The target is CTC_01256, a UPF0102 family protein from Clostridium tetani, and the binder is a nanobody (VHH).

Target sequence: MNSYNKQIGNIGEAVAENYLIQNGYIILDRNFSCRVGEIDIIGKDGDIISFLEVKSRYGNLYGSPGESVNFAKQYKIYKTAQLYILKKKLNRFYFRFDVIEIIFNNYNDDYSIRLIKDAFQL

Starting nanobody sequence: QLQLVESGGGLVQAGGSMRLSCAASGSIIGYTMGWHRQAPGKQRELVAAILDDATYYDDSVKGRFTISRDNTKNTVYLQMNSLKVEDTAVYYCARYGPLLAGPDYWGQGTQVTVSS

Structure prediction before any mutation:
């Protein structure tokens, strides 16, 4: 991935984090990684610990509803989440996998944000 | 039902080494496997875990213990080096469920005693 794509991803993660805070999430961690994968944002939505994948791209604001994370990526997120739970000793909490999609406008500085709670289960 | 059988425990002098084995009666591929320990009068604590080639170690054992697995033998190992008296405990092998729940199977445990 070139530095341009990495910069867009970083901007999307910052936008996503601010949106989550505005919607009542407490941010626990960012960019947690291990040898089996990575998780963009880990937050607390009430009593639920949410492992969030941030998807950002340029495009029309009419983006398709509920773009899914492919199965291979879901499995990597799941494995990484399990190790995070062990490391942080969070075994007694409830967990969920969320997706937040950010679509930046090609023609101006507008963007849309869509939070998809419980986006996948394994 | 999956069975987990630990072996390799015993008495060892401080500074010594010991390797524990955990033989599973079925496949462990795709599951997180862990070693826990329980010292006298203390709660059971996670020592190390492995999922594929990703590993986790408790801070008290980092650099001294190594977890590994042999999927063809359905076996998980814990190599313990530079053992200390405080490593004395019953060591348990565990398999974690496919969801984010805690361990769904436990071994019977093997005693490790480190003498000064």
């Amino acid at each position: 991935m070139n530095s341009y794509n990495k910069q867009i991803g970083n901007i999307g993660e910052a936008v996503a984090e601010n949106y989550l805070i505005q919607n009542g999430y407490i941010i626990l961690d960012r960019n947690f990684s291990c040898r089996v994968g990575e998780i963009d944002i880990i937050g607390k939505d009430g009593d639920i610990i949410s492992f969030l994948e941030v998807k950002s791209r340029y495009g029309n604001l009419y983006g398709s509803p509920g773009e899914s994370v492919n199965f291979a990526k879901q499995y990597k997120i799941y494995k990484t989440a399990q190790l995070y739970i062990l490391k942080k000793k969070l075994n007694r909490f409830y967990f969920r996998f969320d997706v937040i999609e950010i679509i930046f406008n090609n023609y101006n500085d507008d963007y849309s944000i869509r939070l998809i709670k419980d986006a996948f289960q394994l | 039902q999956l069975q987990l059988v630990e072996s390799g425990g015993g008495l060892v002098q401080a500074g010594g080494s010991m390797r524990l084995s955990c033989a599973a009666s079925g496949s462990i591929i795709g599951y997180t496997m862990g070693w826990h320990r329980q010292a006298p009068g203390k709660q059971r604590e996670l020592v190390a875990a492995i999922l594929d080639d990703a590993t986790y170690y408790d801070d008290s054992v980092k650099g001294r213990f190594t977890i590994s697995r042999d999927n063809t033998k359905n076996t998980v190992y814990l190599q313990m080096n530079s053992l200390k008296v405080e490593d004395t405990a019953v060591y348990y092998c565990a398999r974690y469920g496919p969801l984010l729940a805690g361990p769904d199977y436990w071994g019977q445990g093997t005693q490790v005693t480190v003498s000064s």

The site centres on a helical stretch of the target bearing Tyr75, Tyr78, Lys79, Ala81, Gln82, Ile85 and Leu86, with the strand residues Phe95 and Phe97 and the loop residue Val36 nearby. Numbering runs sequentially along each chain and follows no antibody scheme.

All structures and outcomes here come from computation, not experiment. Each design adds mutations to the best nanobody so far, called the template, and is compared with it.

## Design 1

Would the p.Leu51Tyr variant be preferred over the starting template for engaging the target?

No, the template is predicted to bind better. Its CDR2 Leu51 rests against target Lys79, whereas the variant cannot be placed reliably. The larger, stiffer ring may not fit here.

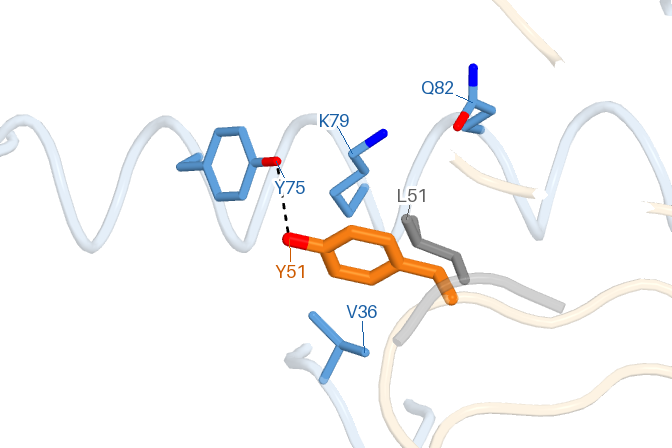
Mutation p.Leu51Tyr, with the old side chain in gray, the new one in orange and target Val36, Tyr75, Lys79 and Gln82 in blue. The close-ups each come from a single predicted structure, whose polar contacts are dashed; the text follows the consensus of the predictions, so the two can differ.

## Design 2

What are p.Tyr56Trp and p.Leu100Ile together likely to do to binding?

They are predicted to diminish it. In the template, CDR2 Tyr56 touches target Lys87, and CDR3 Leu100 fills a largely hydrophobic pocket formed by target Tyr78, Ala81, Gln82, Ile85, Phe95 and Phe97. The variant gives no dependable complex, and either the bigger ring or the altered branching could be responsible.

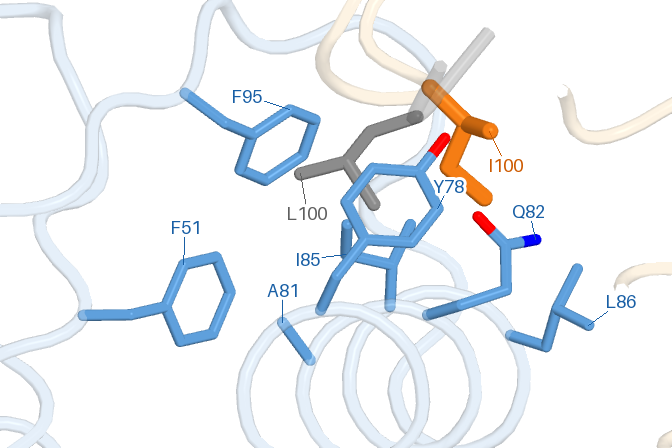
Mutation p.Leu100Ile among target residues including Tyr78, Ala81, Gln82, Ile85 and Phe95.

## Design 3

Is binding to the target enhanced by p.Asp52Asn?

No, predicted binding is diminished. CDR2 Asp52 lies against target Val36 and forms a salt bridge with target Lys79. Asparagine has a similar shape but no charge, and the variant's position is uncertain, which suggests that the charge helps anchor this template.

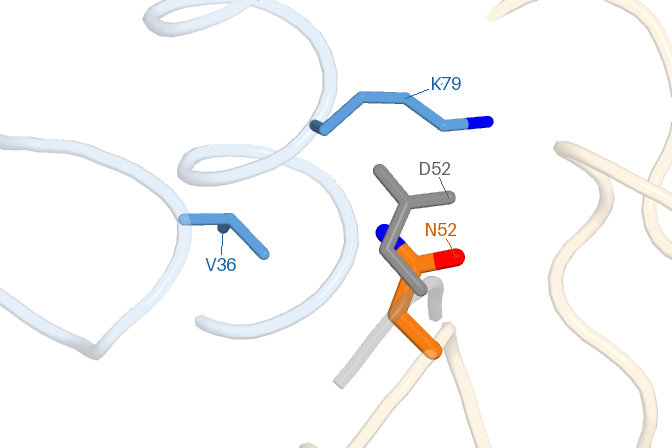
Mutation p.Asp52Asn beside target Val36 and Lys79.

## Design 4

Would p.Leu100Phe be preferred over the template?

No, neither is predicted to bind better, so the template stays. Phe100 meets the same pocket residues as leucine, while the backbone of nanobody Gly97 loses its hydrogen bond to target Tyr78. The pocket seems to accept an aromatic ring without any net benefit.

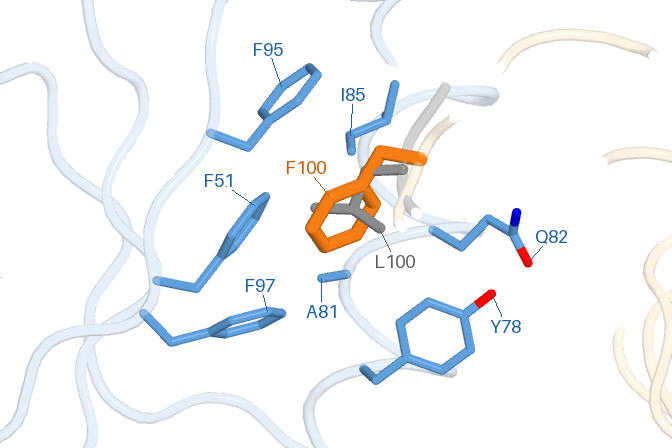
Mutation p.Leu100Phe among target residues including Tyr78, Ile85, Phe95 and Phe97.

## Design 5

What is pairing p.Asp52Asn with p.Leu99Lys likely to do to binding?

It is expected to weaken it. The charge that pairs with target Lys79 is again removed, and CDR3 Leu99, whose backbone hydrogen-bonds to target Tyr78, becomes a positive residue. No convincing complex emerges. Since p.Asp52Asn is unfavorable alone, the lysine's own effect is unknown.

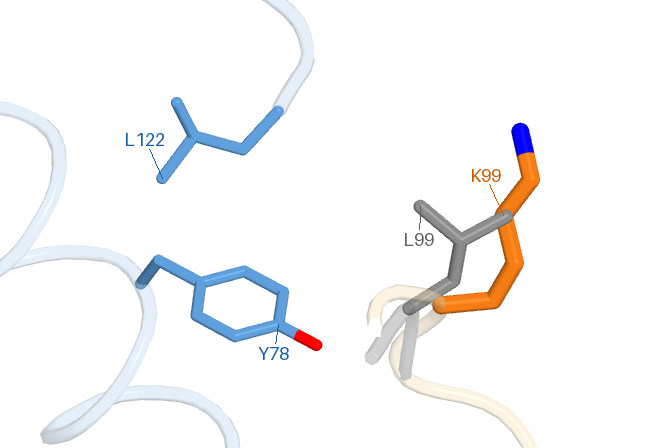
Mutation p.Leu99Lys near target Tyr78 and Leu122.

## Design 6

Does p.Leu99Ile enhance binding?

No, predicted binding is essentially unaltered, and the template is kept. The hydrogen bond to target Tyr78 survives, as suits a bond made by the backbone. Nanobody Leu51 and Tyr56 gain contacts with target Val36 and Leu86 respectively, while nanobody Leu100 loses touch with target Ala81.

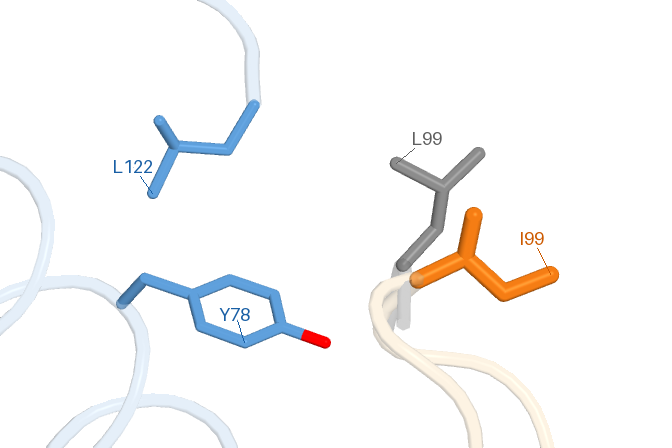
Mutation p.Leu99Ile near target Tyr78 and Leu122.

## Design 7

Would a design with p.Thr32Val and p.Leu51Gln engage the target better than the template?

No, the prediction favors the template. Valine lacks the hydroxyl with which CDR1 Thr32 hydrogen-bonds to target Gln82, and glutamine puts a polar amide where Leu51 meets target Lys79. The variant finds no clear placement, and either change could be the cause.

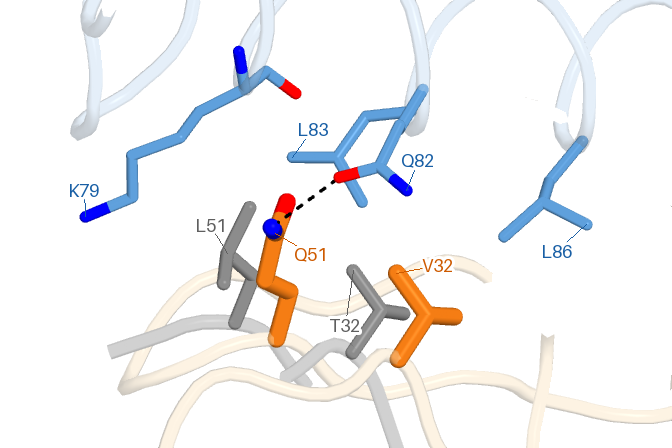
Mutations p.Leu51Gln and p.Thr32Val with target Lys79, Gln82, Leu83 and Leu86.

## Design 8

What is p.Ala54Trp likely to do to binding?

It is predicted to reduce it. The methyl group of CDR2 Ala54 sits against target Val36, and with tryptophan there the modelled complex is unreliable. There is probably too little room for an indole ring.

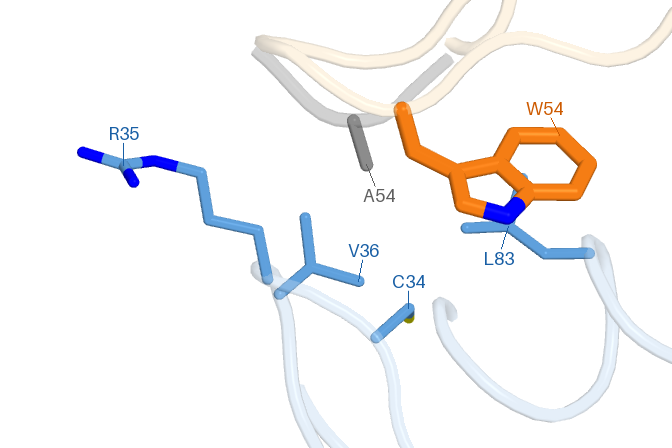
Mutation p.Ala54Trp beside target Cys34, Arg35, Val36 and Leu83.

## Design 9

Is binding enhanced by p.Gly30Met with p.Tyr96Asn?

No, it is computed to be weaker. In the template, the backbone of CDR1 Gly30 hydrogen-bonds to target Tyr75, and CDR3 Tyr96 leans on target Leu86. The variant has no well-defined position. Losing either glycine's backbone freedom or tyrosine's broad packing surface might explain this.

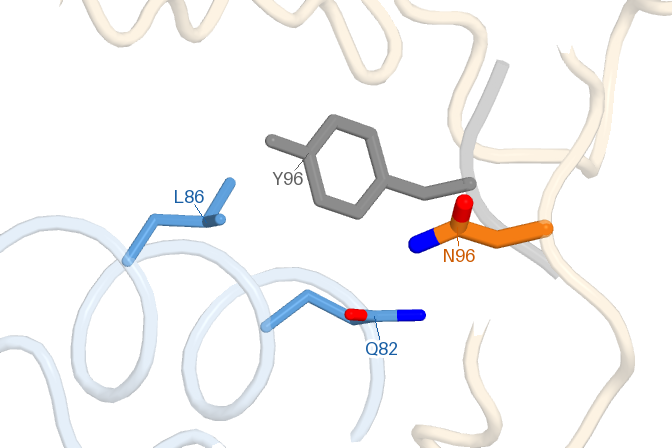
Mutation p.Tyr96Asn near target Gln82 and Leu86.

## Design 10

Would p.Thr32His be preferred over the template?

No, the template is expected to bind better. Its Thr32 hydrogen-bonds to target Gln82. Histidine can also form hydrogen bonds, but the variant yields no trustworthy complex, perhaps because a rigid polar ring fits poorly against the helix.

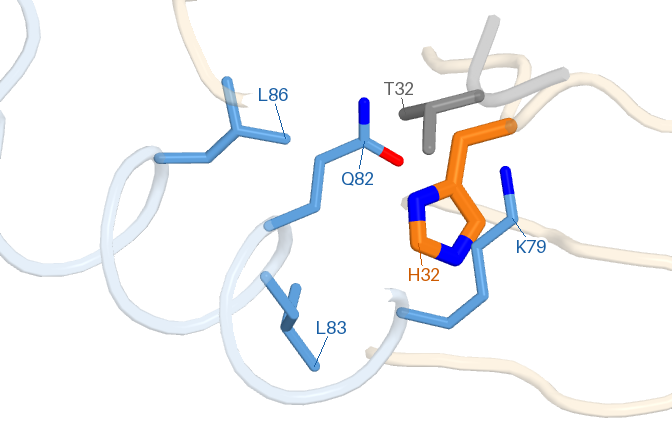
Mutation p.Thr32His with target Lys79, Gln82, Leu83 and Leu86.

## Design 11

What are p.Asp53Thr and p.Leu99Val likely to do to binding?

They lower predicted binding. CDR2 Asp53 only grazes target Arg35, and nanobody Leu99 bonds to target Tyr78 through its backbone. These contacts do not explain why the variant cannot be placed with confidence.

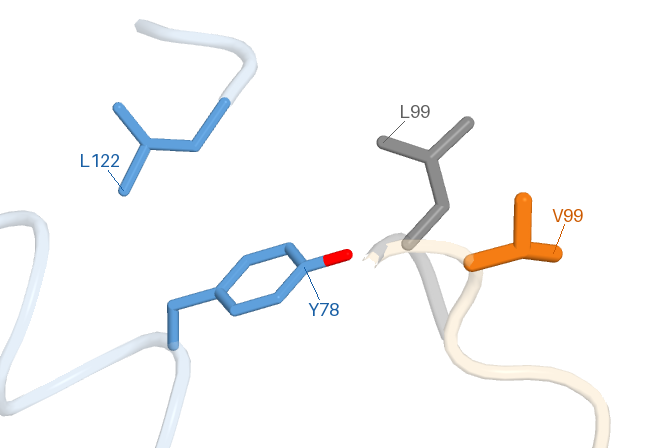
Mutation p.Leu99Val near target Tyr78 and Leu122.

## Design 12

Is binding to the target enhanced by p.Gly97Pro?

Yes, predicted binding is enhanced, and this design becomes the template. The backbone of CDR3 Gly97 hydrogen-bonds to target Tyr78 and Gln82, whereas proline only brushes Gln82, and the nanobody shifts on the target. Its Leu51 gains packing against target Tyr78 and Gln82, and its Asp52 trades the salt bridge with target Lys79 for a hydrogen bond to target Tyr75. Nanobody Thr32 loses its hydrogen bond to target Gln82, and framework Leu46 leaves target Leu86.

In CDR3, Leu99 now takes over the pocket from Leu100. Proline restricts the backbone, so it may hold the loop in a shape that suits this arrangement.

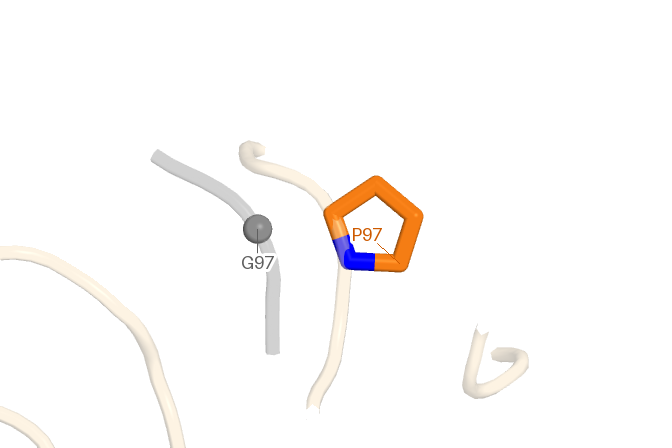
Mutation p.Gly97Pro, with no target residue close enough to be drawn.

## Design 13

Would p.Leu99Pro be preferred over the new template?

No, the template is predicted to bind far better. Its Leu99 nestles against target Tyr78, Ile85 and Phe97 and makes a backbone hydrogen bond to target Gln82. The variant has no credible placement. Proline lacks both leucine's reach and a backbone NH, so it may disrupt both interactions.

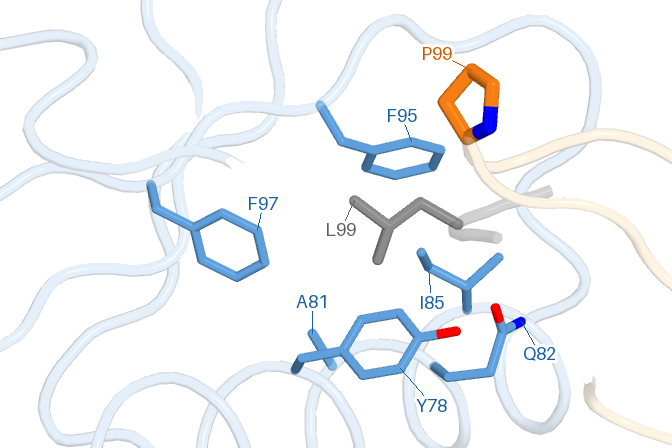
Mutation p.Leu99Pro, laid onto the earlier design's pose, with target Tyr78, Ala81, Gln82, Ile85, Phe95 and Phe97.

## Design 14

What are p.Pro98Arg and p.Leu100Phe likely to do to binding?

They are predicted to diminish it greatly. In the template, Pro98 rests on target Tyr78, and the Leu100 backbone hydrogen-bonds to target Gln82. The variant's complex is too uncertain to interpret. Arginine may loosen the loop, or phenylalanine, tolerated earlier, may fit badly now that position 100 lies outside the pocket.

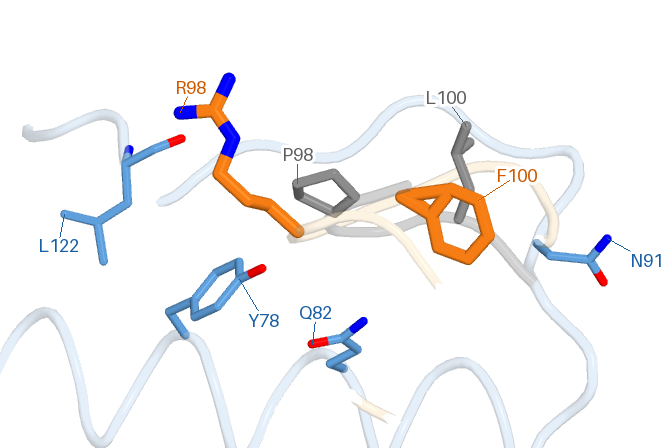
Mutations p.Pro98Arg and p.Leu100Phe with target Tyr78, Gln82, Asn91 and Leu122.

## Design 15

Do p.Thr32Leu and p.Leu100Ser together enhance binding?

Yes, modelled binding improves, and both join the template. Thr32, by now only packing against target Gln82, becomes a leucine that also reaches target Leu86. Ser100 keeps the backbone hydrogen bond to target Gln82, and neighboring Ala101 gains contact with target Leu90. Extra hydrophobic packing at position 32 and a small polar residue outside the pocket could both help, but their effects cannot be separated.

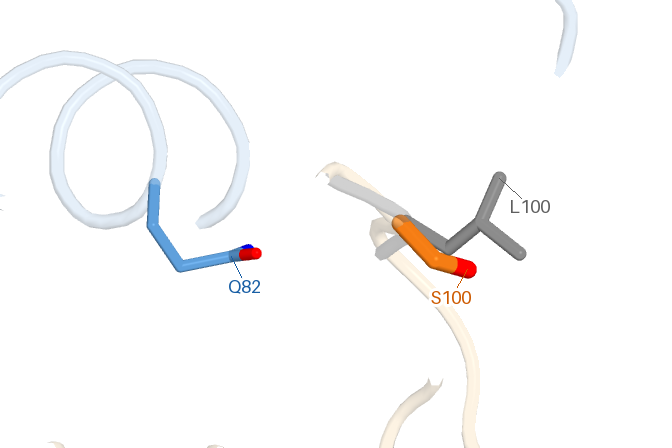
Mutation p.Leu100Ser beside target Gln82.

## Design 16

Would a design with p.Pro98Tyr and p.Gly102Glu be preferred over this template?

Yes, it is predicted to bind better, and both mutations are carried forward. Tyr98 keeps proline's contact with target Tyr78, and also lies against target Leu122 and hydrogen-bonds to its backbone. Gly102 has no steady partner, whereas glutamate touches and hydrogen-bonds to target Asn91. Nanobody Ala101 also gains contact with target Ile85. The longer side chains appear to extend CDR3's grip to the target's loops, though neither is tested alone.

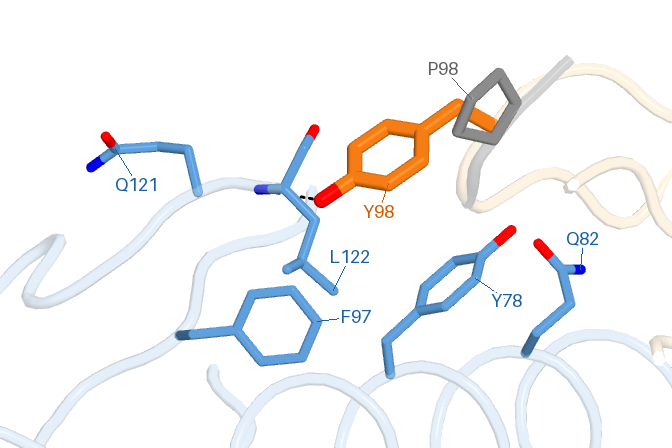
Mutation p.Pro98Tyr with target Tyr78, Gln82, Phe97, Gln121 and Leu122.

## Design 17

What are p.Tyr96Val and p.Ala101Trp likely to do to binding?

They are expected to weaken it sharply, so the template stays. Tyr96 packs against target Leu86, whereas valine only skims that residue and Gln82. Ala101 touches target Ile85, Lys89 and Leu90, whereas tryptophan enters the pocket of target Tyr78, Ala81, Gln82, Ile85, Phe95 and Phe97.

The nanobody shifts, bringing its Leu99 against target Leu122 and giving its Ser100 a backbone hydrogen bond to target Tyr78. In CDR2, Leu51 loses target Tyr78 and Gln82, and Asp52 loses its hydrogen bond to target Tyr75. Filling the pocket this way seems not to repay the losses elsewhere, although neither mutation can be blamed alone.

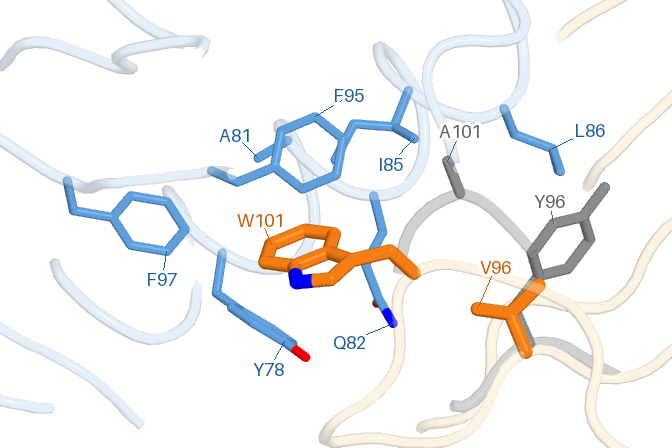
Mutations p.Ala101Trp and p.Tyr96Val, with the old nanobody laid onto the new pose, among target residues including Tyr78, Gln82, Ile85, Leu86 and Phe97.

## What the target wants

The best design overall is Design 16, which carries p.Thr32Leu, p.Gly97Pro, p.Pro98Tyr, p.Leu100Ser and p.Gly102Glu. It is predicted to bind far better than the starting nanobody, and its interface is modelled with confidence.

Its sequence: QLQLVESGGGLVQAGGSMRLSCAASGSIIGYLMGWHRQAPGKQRELVAAILDDATYYDDSVKGRFTISRDNTKNTVYLQMNSLKVEDTAVYYCARYPYLSAEPDYWGQGTQVTVSS

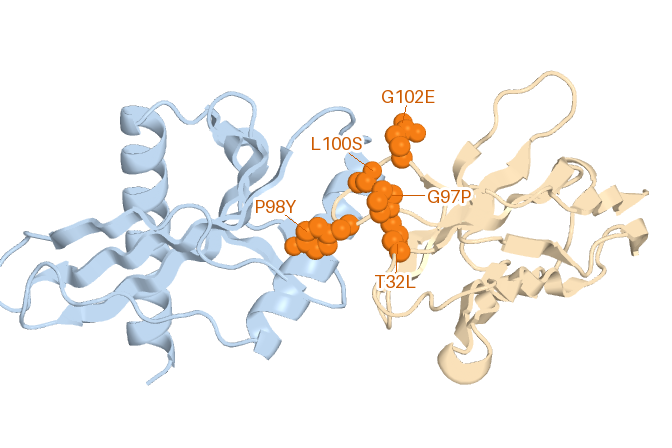
The whole final complex, with the target in pale blue, the nanobody in pale orange and the side chains that differ from the start as orange spheres.

The predictions favor a CDR3 with proline at 97 and leucine at 99, the latter seated against target Tyr78, Ile85, Phe95 and Phe97. The nanobody backbone at 99 and 100 hydrogen-bonds to target Gln82, and a small serine suffices at 100. At the edges, the favored design has an aromatic hydrogen-bonding residue at 98 for target Tyr78 and Leu122, alanine at 101 for target Ile85, Lys89 and Leu90, and glutamate at 102 for target Asn91.

Along the helix, they favor hydrophobic and aromatic cover for target Leu86, supplied by nanobody Leu32, Leu46, Tyr56 and Tyr96, while the Gly30 backbone bonds to target Tyr78. CDR2 fares best unchanged: aliphatic Leu51 lies on the helix, small Ala54 meets target Val36 and Leu83, and acidic Asp52 and Asp53 pair with target Tyr75 and Lys79 respectively.

The predictions argue against proline at nanobody position 99 and, at least in the starting arrangement, against histidine at 32, tyrosine at 51, asparagine at 52 and tryptophan at 54. They also strongly disfavor Arg98 with Phe100, and Val96 with Trp101, a pair that fills the pocket but loosens CDR2's hold on the helix.